Student: The target is a nuclear transport factor 2 family protein.

Its sequence: MTNTVPIAVLRYFAARSPQAVVNCFSDDGTAMDEGNMYHGKAEILQWREAASKIQFEEEILSSRQDGSQTIVSCRLTGDFKGSPVNLDFCFELDGDQVSRLEIA

The starting nanobody: QVQLVESGGGLVQAGGSLRLSCAVSGRTISDFNLGWFRQAPGKEREFVATIFLVGGMLLYADSVKGRFTISRDTAKNMVFLQMNSLKIEDTALYYCAVYGDDDDPDSDYDPFGFYWGQGTQVTVSS

The two are predicted to dock like this:
Amino acid sequence: MTNTVPIAVLRYFAARSPQAVVNCFSDDGTAMDEGNMYHGKAEILQWREAASKIQFEEEILSSRQDGSQTIVSCRLTGDFKGSPVNLDFCFELDGDQVSRLEIA
Amino acid sequence: QVQLVESGGGLVQAGGSLRLSCAVSGRTISDFNLGWFRQAPGKEREFVATIFLVGGMLLYADSVKGRFTISRDTAKNMVFLQMNSLKIEDTALYYCAVYGDDDDPDSDYDPFGFYWGQGTQVTVSS
């Protein structure tokens, strides 16, 4: 039986501000986006503040479990080169917080 | 203070349908992300479906996608779950939930800002 989407992942997608996104992560949590690694809440905040300056819309296409990871496939459309693009958000959790997020 | 009351559960044969309702009081559902979760005996509560507040994005658990539909009626302050093609594995206590991000001052009742109903039992028989 495949586990469903954890609450921690729902909180991530429900977040409406850079700080709300940061609050989803553990203290040692990491995010990887566009090949860049952001370690810890201060760097993750900087990442999300920079990302918030780009206008885009996000559409969730599907979710699945792959071992210990929750993978949410999204389509991003916006004012950037390469739009629209489909990306996988790959989450690993530590309890009720995100310990690792990789977007590719 | 947000209160949620689920209804519409019952006993149904595999392959059948049920429609769950969730009446929300105290706050308008337009202020929240909306969801359905379920818990089978001896298992942890698991996500079923949600409508996110911003953009109205929908997400379904893979196990129910194509069979279940979450919807809302803001005028009646209600959330619904239409369940079709029910399987024995869908047997569970179904909970309605409303939730927000950490910046919502009303999140004090749940560490992740969730308000839960008491649940309505769905039992699918062969």
């Amino acid at each position: 039986m495949t586990n469903t989407v954890p609450i921690a992942v729902l909180r991530y997608f429900a977040a409406r501000s850079p700080q709300a996104v940061v609050n989803c992560f553990s203290d040692d949590g990491t995010a990887m986006d566009e090949g860049n690694m952001y370690h810890g809440k201060a760097e993750i905040l900087q990442w999300r503040e920079a990302a918030s300056k780009i206008q885009f819309e996000e559409e969730i296409l599907s979710s699945r479990q792959d071992g210990s990871q929750t993978i949410v496939s999204c389509r991003l459309t916006g004012d950037f080169k390469g739009s629209p693009v489909n990306l996988d958000f790959c989450f690993e959790l530590d309890g009720d917080q995100v310990s690792r997020l990789e977007i590719a | 203070q947000v209160q949620l009351v689920e209804s519409g559960g019952g006993l149904v044969q595999a392959g059948g349908s049920l429609r769950l309702s969730c009446a929300v009081s105290g706050r308008t559902i337009s202020d929240f992300n909306l969801g359905w979760f379920r818990q089978a005996p001896g298992k942890e509560r698991e996500f079923v479906a949600t409508i996110f507040l911003v953009g109205g994005m929908l997400l379904y658990a893979d196990s129910v996608k194509g069979r279940f539909t979450i919807s809302r009626d803001t005028a009646k302050n209600m959330v619904f779950l239409q369940m079709n093609s029910l399987k024995i594995e869908d047997t569970a206590l179904y909970y309605c939930a409303v939730y927000g991000d950490d910046d919502d001052p009303d999140s004090d009742y749940d560490p992740f800002g969730f308000y839960w109903g008491q649940g309505t039992q769905v039992t699918v028989s062969s």

All structures and effects on binding here are a prediction model's estimates, presumably reasonable but not measured.

What does the first trial, Leu34→Asn + Tyr109→Glu (numbering sequentially along the chain), do?

Tutor: Predicted affinity increases, and this variant becomes the parent, the design that later mutations build on. Neither position 34 in the binder's CDR1 loop nor 109 in CDR3 steadily touches the target, before or after. The contacts don't explain the gain, and neither mutation can be credited alone.

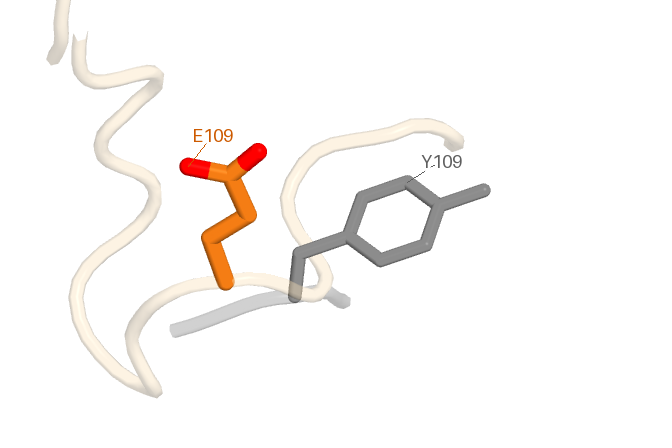
Tyr109→Glu, with the old side chain gray and the new one orange; target residues, blue in close-ups, are too distant to appear here. The close-ups each come from a single predicted structure, whose polar contacts are dashed; the text goes by what most predictions agree on, which may be fewer bonds.

Student: What about Leu59→Asp?

Tutor: The modelled interface deteriorates sharply. Leu59 in CDR2 rests against the target's Val5 and Ile60, whereas the aspartate variant cannot be placed reliably. Burying a charge against these nonpolar side chains is probably costly.

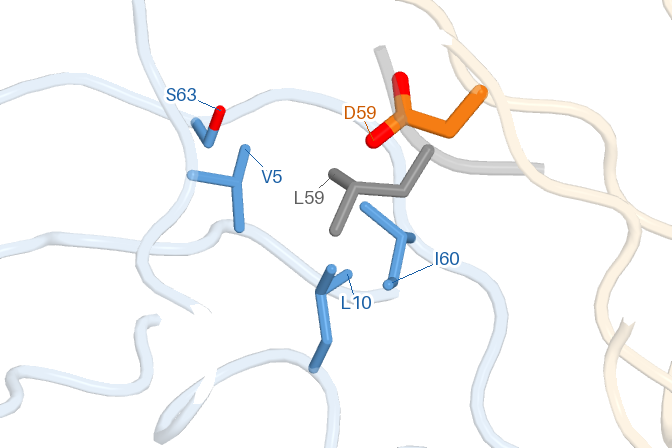
Leu59→Asp beside target Val5, Leu10, Ile60 and Ser63.

Student: And Leu53→Met + Tyr99→Phe?

Tutor: The pair is predicted to be harmful. Position 53 in CDR2 lies against target Arg16 with either side chain. In CDR3, Tyr99 only grazes target Leu10 and Ala14, while phenylalanine packs against both. That closer contact doesn't explain the loss, and either mutation could be responsible.

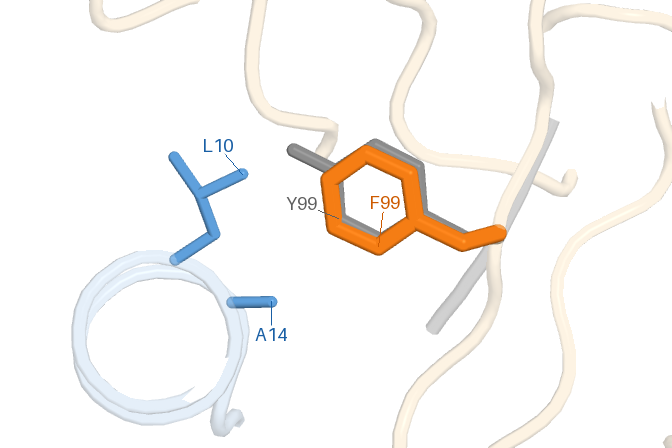
Tyr99→Phe with target Leu10 and Ala14.

Student: How does Phe112→Gln fare?

Tutor: The modelled interaction gets weaker. This CDR3 ring leans on the target's Arg11, which glutamine hardly reaches. A flat aromatic face likely covers the long arginine side chain better than a small amide does.

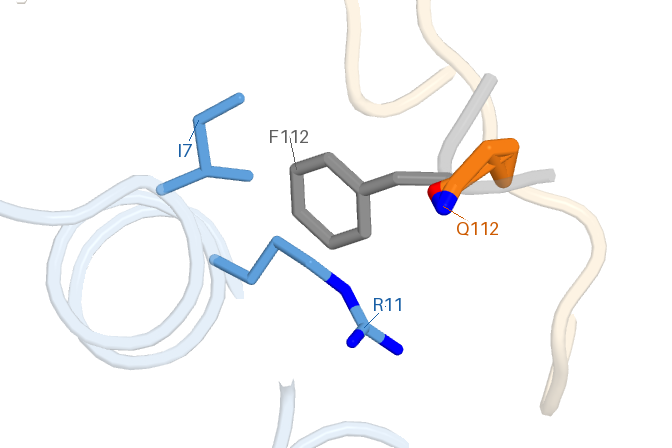
Phe112→Gln near target Ile7 and Arg11.

Student: What happens with Phe114→Ser?

Tutor: Predicted affinity decreases greatly. Phe114 in CDR3 covers target Ile7, but serine makes no lasting contact. Binder Met57 also leaves target Glu58, and binder Lys65 loses its hydrogen bond to the backbone of target Leu61, so the ring may steady the wider interface.

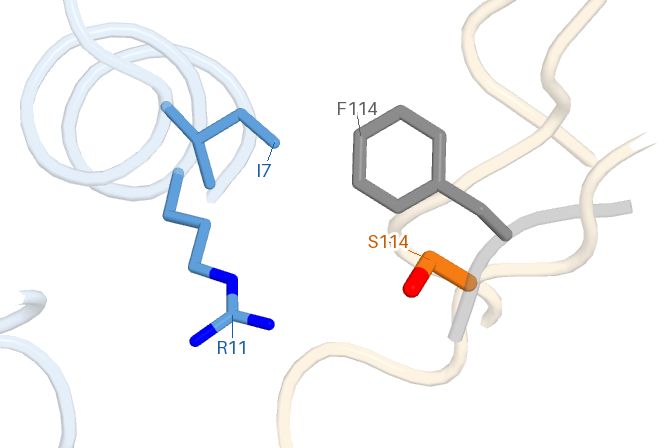
Phe114→Ser alongside target Ile7 and Arg11.

Student: And Phe52→Tyr + Leu59→Ser?

Tutor: Together they are predicted to be very harmful. In the parent, CDR2's Phe52 nestles among target Leu10, Phe13, Ala14 and Ile60, while Leu59 meets target Val5 and Ile60. The variant has no trustworthy placement. Both mutations bring hydroxyls to a nonpolar surface, a plausible cause, though their effects can't be separated.

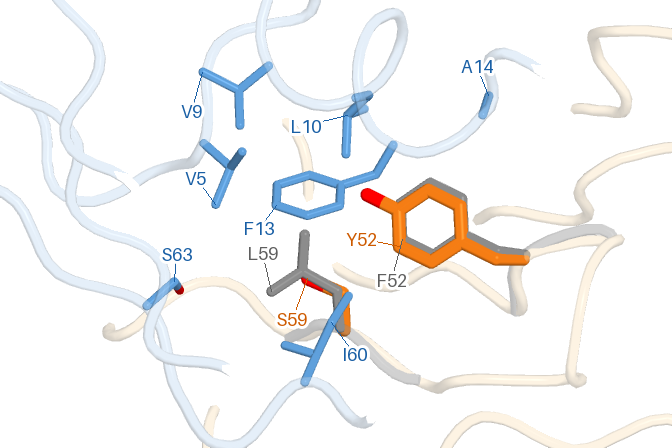
Phe52→Tyr + Leu59→Ser laid onto the parent's pose, with target residues including Val5, Leu10, Phe13 and Ile60.

Student: What does Leu59→Gly do?

Tutor: The modelled interaction gets much weaker, and the binder's position becomes uncertain. Glycine has no side chain to lay against target Val5 and Ile60, and it loosens the backbone. This suggests that losing leucine is costly even when no charge is introduced.

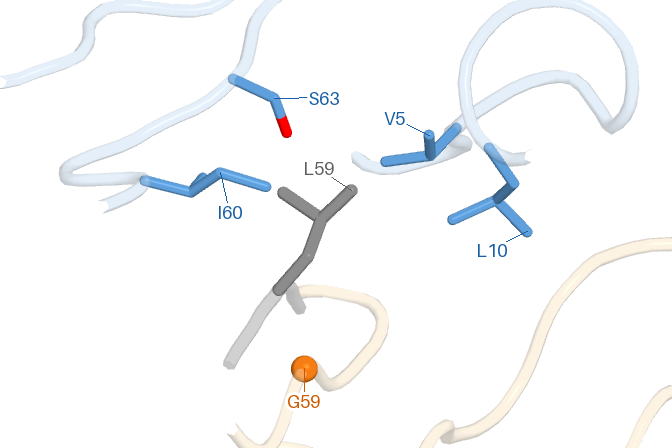
Leu59→Gly with target Val5, Leu10, Ile60 and Ser63.

Student: How about Phe114→Trp?

Tutor: Predicted affinity decreases. Tryptophan keeps the contact with target Ile7. Binder Asp101 even gains a salt bridge to target Arg16 and contact with Ala20, and binder Asp103 gains a hydrogen bond to target Ser17. These contacts don't account for the decline; perhaps the larger ring fits less comfortably.

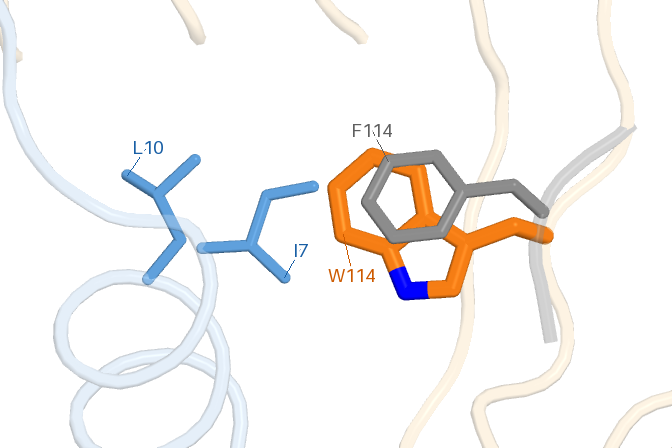
Phe114→Trp beside target Ile7 and Leu10.

Student: What comes of Asn33→Val?

Tutor: The modelled interface deteriorates badly. In CDR1, valine presses on target Ala14, which asparagine only brushed, and binder Met57 and Tyr99 gain contacts too. However, binder Phe52, Val54 and Lys65 lose their contacts with target Leu10, Arg16 and Leu61, respectively. The new packing may displace more valuable interactions.

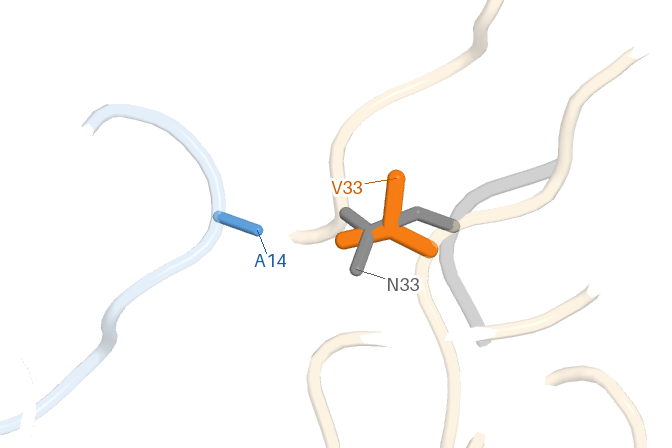
Asn33→Val next to target Ala14.

Student: And Phe52→Pro?

Tutor: It is predicted to be very harmful, and no dependable arrangement emerges. Proline probably cannot span target Leu10, Phe13, Ala14 and Ile60 as the aromatic ring does, and it may distort CDR2's backbone.

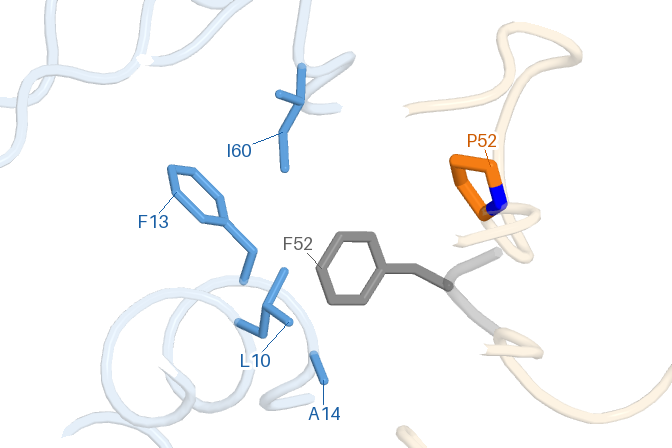
Phe52→Pro with target Leu10, Phe13, Ala14 and Ile60.

Student: What about Phe52→Met?

Tutor: Predicted affinity decreases steeply. Of the ring's target partners, methionine retains only a faint touch on Phe13. The binder shifts, picking up other contacts but losing those from its Phe47, Val54 and Met57 to target Thr4, Arg16 and Glu58. Being nonpolar seems insufficient here; the ring's shape probably matters.

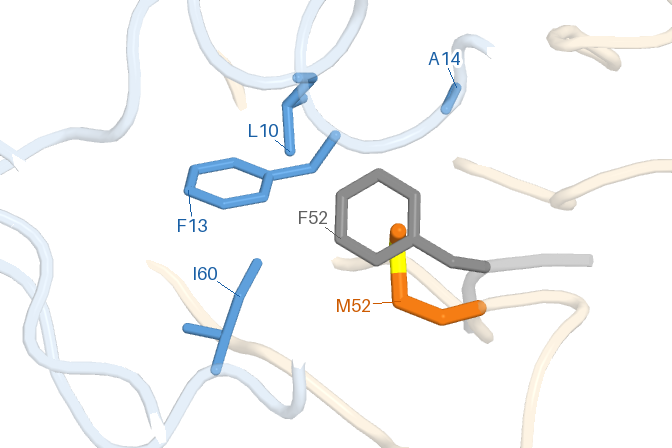
Phe52→Met amid target Leu10, Phe13, Ala14 and Ile60.

Student: How does Phe52→Tyr + Tyr99→Asn turn out?

Tutor: The modelled interaction gets far weaker, with no reliable placement. Tyrosine adds a hydroxyl at Phe52's nonpolar site, while asparagine replaces a ring that skimmed target Leu10 and Ala14. The hydroxyl is a reasonable suspect, but no trial isolates it.

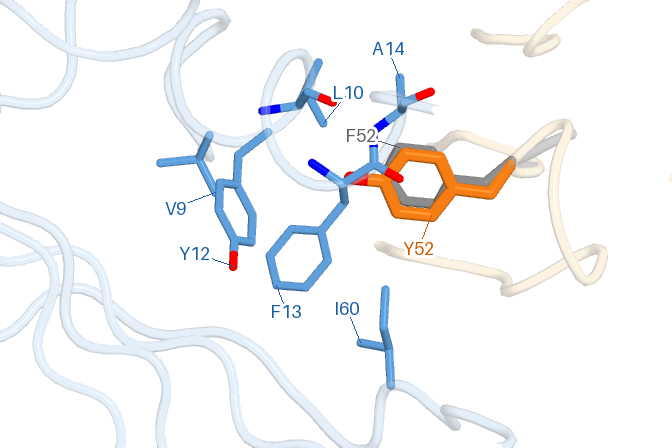
Phe52→Tyr laid onto the parent's pose, with target residues including Leu10, Phe13, Ala14 and Ile60.

Student: And Leu59→Asp + Phe112→Ile?

Tutor: There is a large decrease in predicted affinity. Isoleucine preserves the contact with target Arg11. Aspartate still meets target Ile60 but loses Val5, and binder Phe52 slips off target Leu10. Since Leu59→Asp alone is predicted to be very harmful, it could explain the whole loss.

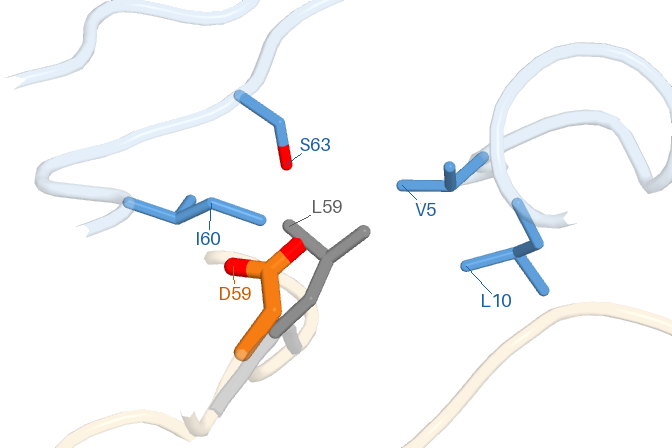
Leu59→Asp near target Val5, Leu10, Ile60 and Ser63.

Student: What does Gly113→Arg do?

Tutor: The modelled interaction gets stronger, making this the new parent. Neither residue at this CDR3 position has a stable target contact, so the contacts offer no explanation. Replacing flexible glycine might steady the loop between binder Phe112 and Phe114.

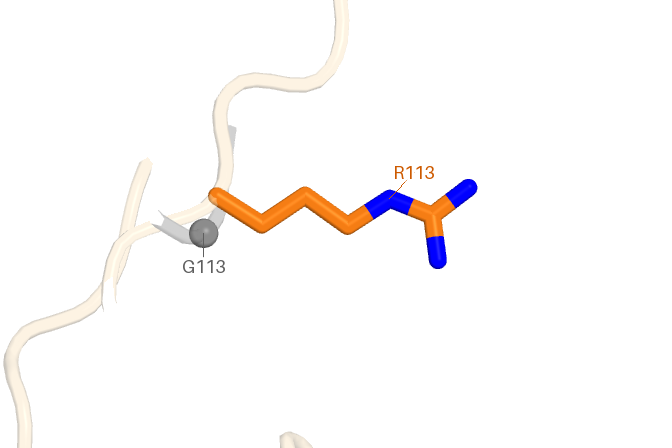
Gly113→Arg, with no target residue near enough to draw.

Student: And Gly100→Met?

Tutor: It is predicted to be harmless but brings no gain, so it isn't kept. This CDR3 position has no persistent target contact either way. Binder Phe37 gains contact with target Ile7, without evident benefit.

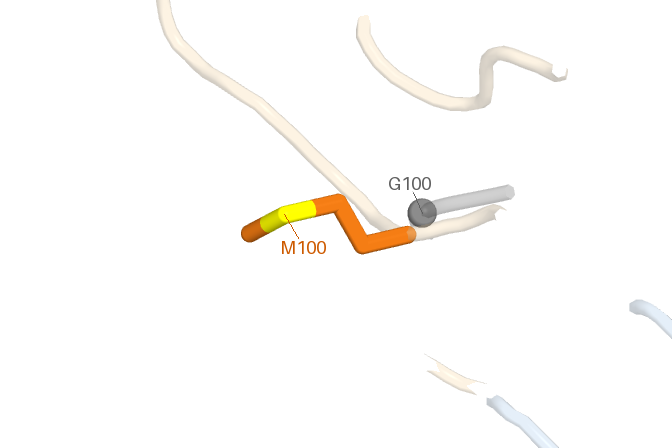
Gly100→Met, with no target residue close enough to show.

Student: What happens with Met57→Arg?

Tutor: The modelled interface improves, and the mutation joins the parent. Like methionine, arginine at this CDR2 position lies along target Glu58 and Ile60. It adds a salt bridge to that glutamate and a hydrogen bond to the backbone of target Phe13, while binder Phe37 gains target Ile7. Arginine likely suits the site because its stem preserves packing while its charged tip finds polar partners.

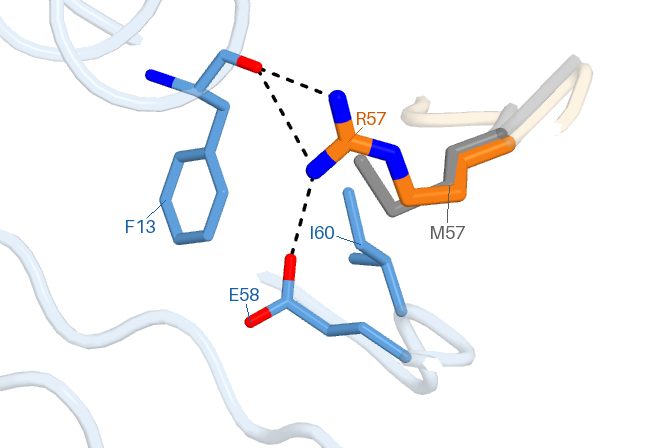
Met57→Arg with target Phe13, Glu58 and Ile60.

Student: How about Leu59→Tyr?

Tutor: Predicted affinity decreases sharply, so leucine stays. Tyrosine keeps target Val5 and Ile60, reaches Leu10 and Val72, and hydrogen-bonds to Ser63. But binder Phe47 loses its backbone hydrogen bond to target Thr4, and binder Phe52 and Arg57 stop packing against target Leu10 and Glu58. The bulkier ring probably pushes its neighbours out of place.

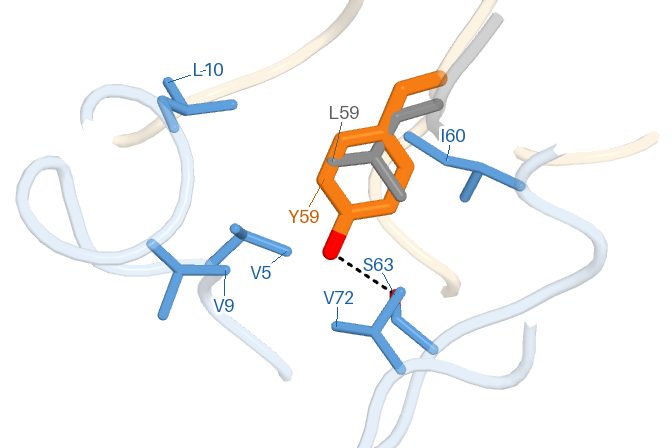
Leu59→Tyr among target residues including Val5, Leu10, Ile60, Ser63 and Val72.

Student: Which design is best overall?

Tutor: The one carrying Leu34→Asn + Met57→Arg + Tyr109→Glu + Gly113→Arg. Its modelled interaction is much stronger than the starting design's, and its interface is predicted with confidence.

Its sequence: QVQLVESGGGLVQAGGSLRLSCAVSGRTISDFNNGWFRQAPGKEREFVATIFLVGGRLLYADSVKGRFTISRDTAKNMVFLQMNSLKIEDTALYYCAVYGDDDDPDSDEDPFRFYWGQGTQVTVSS

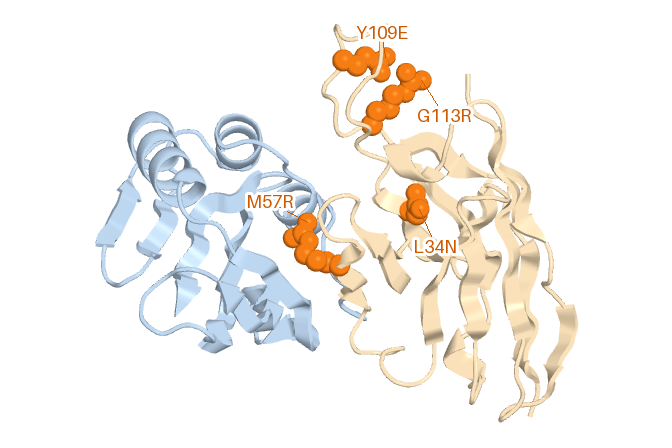
The final complex, with the target pale blue, the binder pale orange and the mutated side chains as orange spheres.

Student: So what does this target want from a binder?

Tutor: The predictions favor closely fitted nonpolar cover over target Val5, Ile7, Leu10, Phe13, Ala14 and Ile60. On the binder, that means phenylalanine at 52, 112 and 114 and leucine at 59, supported by framework Phe37 and Phe47.

Around that core, they favor arginine at binder position 57, paired with target Glu58, and the best design keeps hydrogen bonds from its Phe47, Tyr60 and Lys65 to target Thr4, Ser63 and Leu61. Binder Arg113 and the Asn34 + Glu109 pair are predicted to be helpful without steady contacts.

The predictions argue against charging, shrinking or enlarging binder Leu59, replacing the rings at 52, 112 or 114, or putting valine at 33. Extra contacts appear to be poor compensation when they disturb the core's existing fit.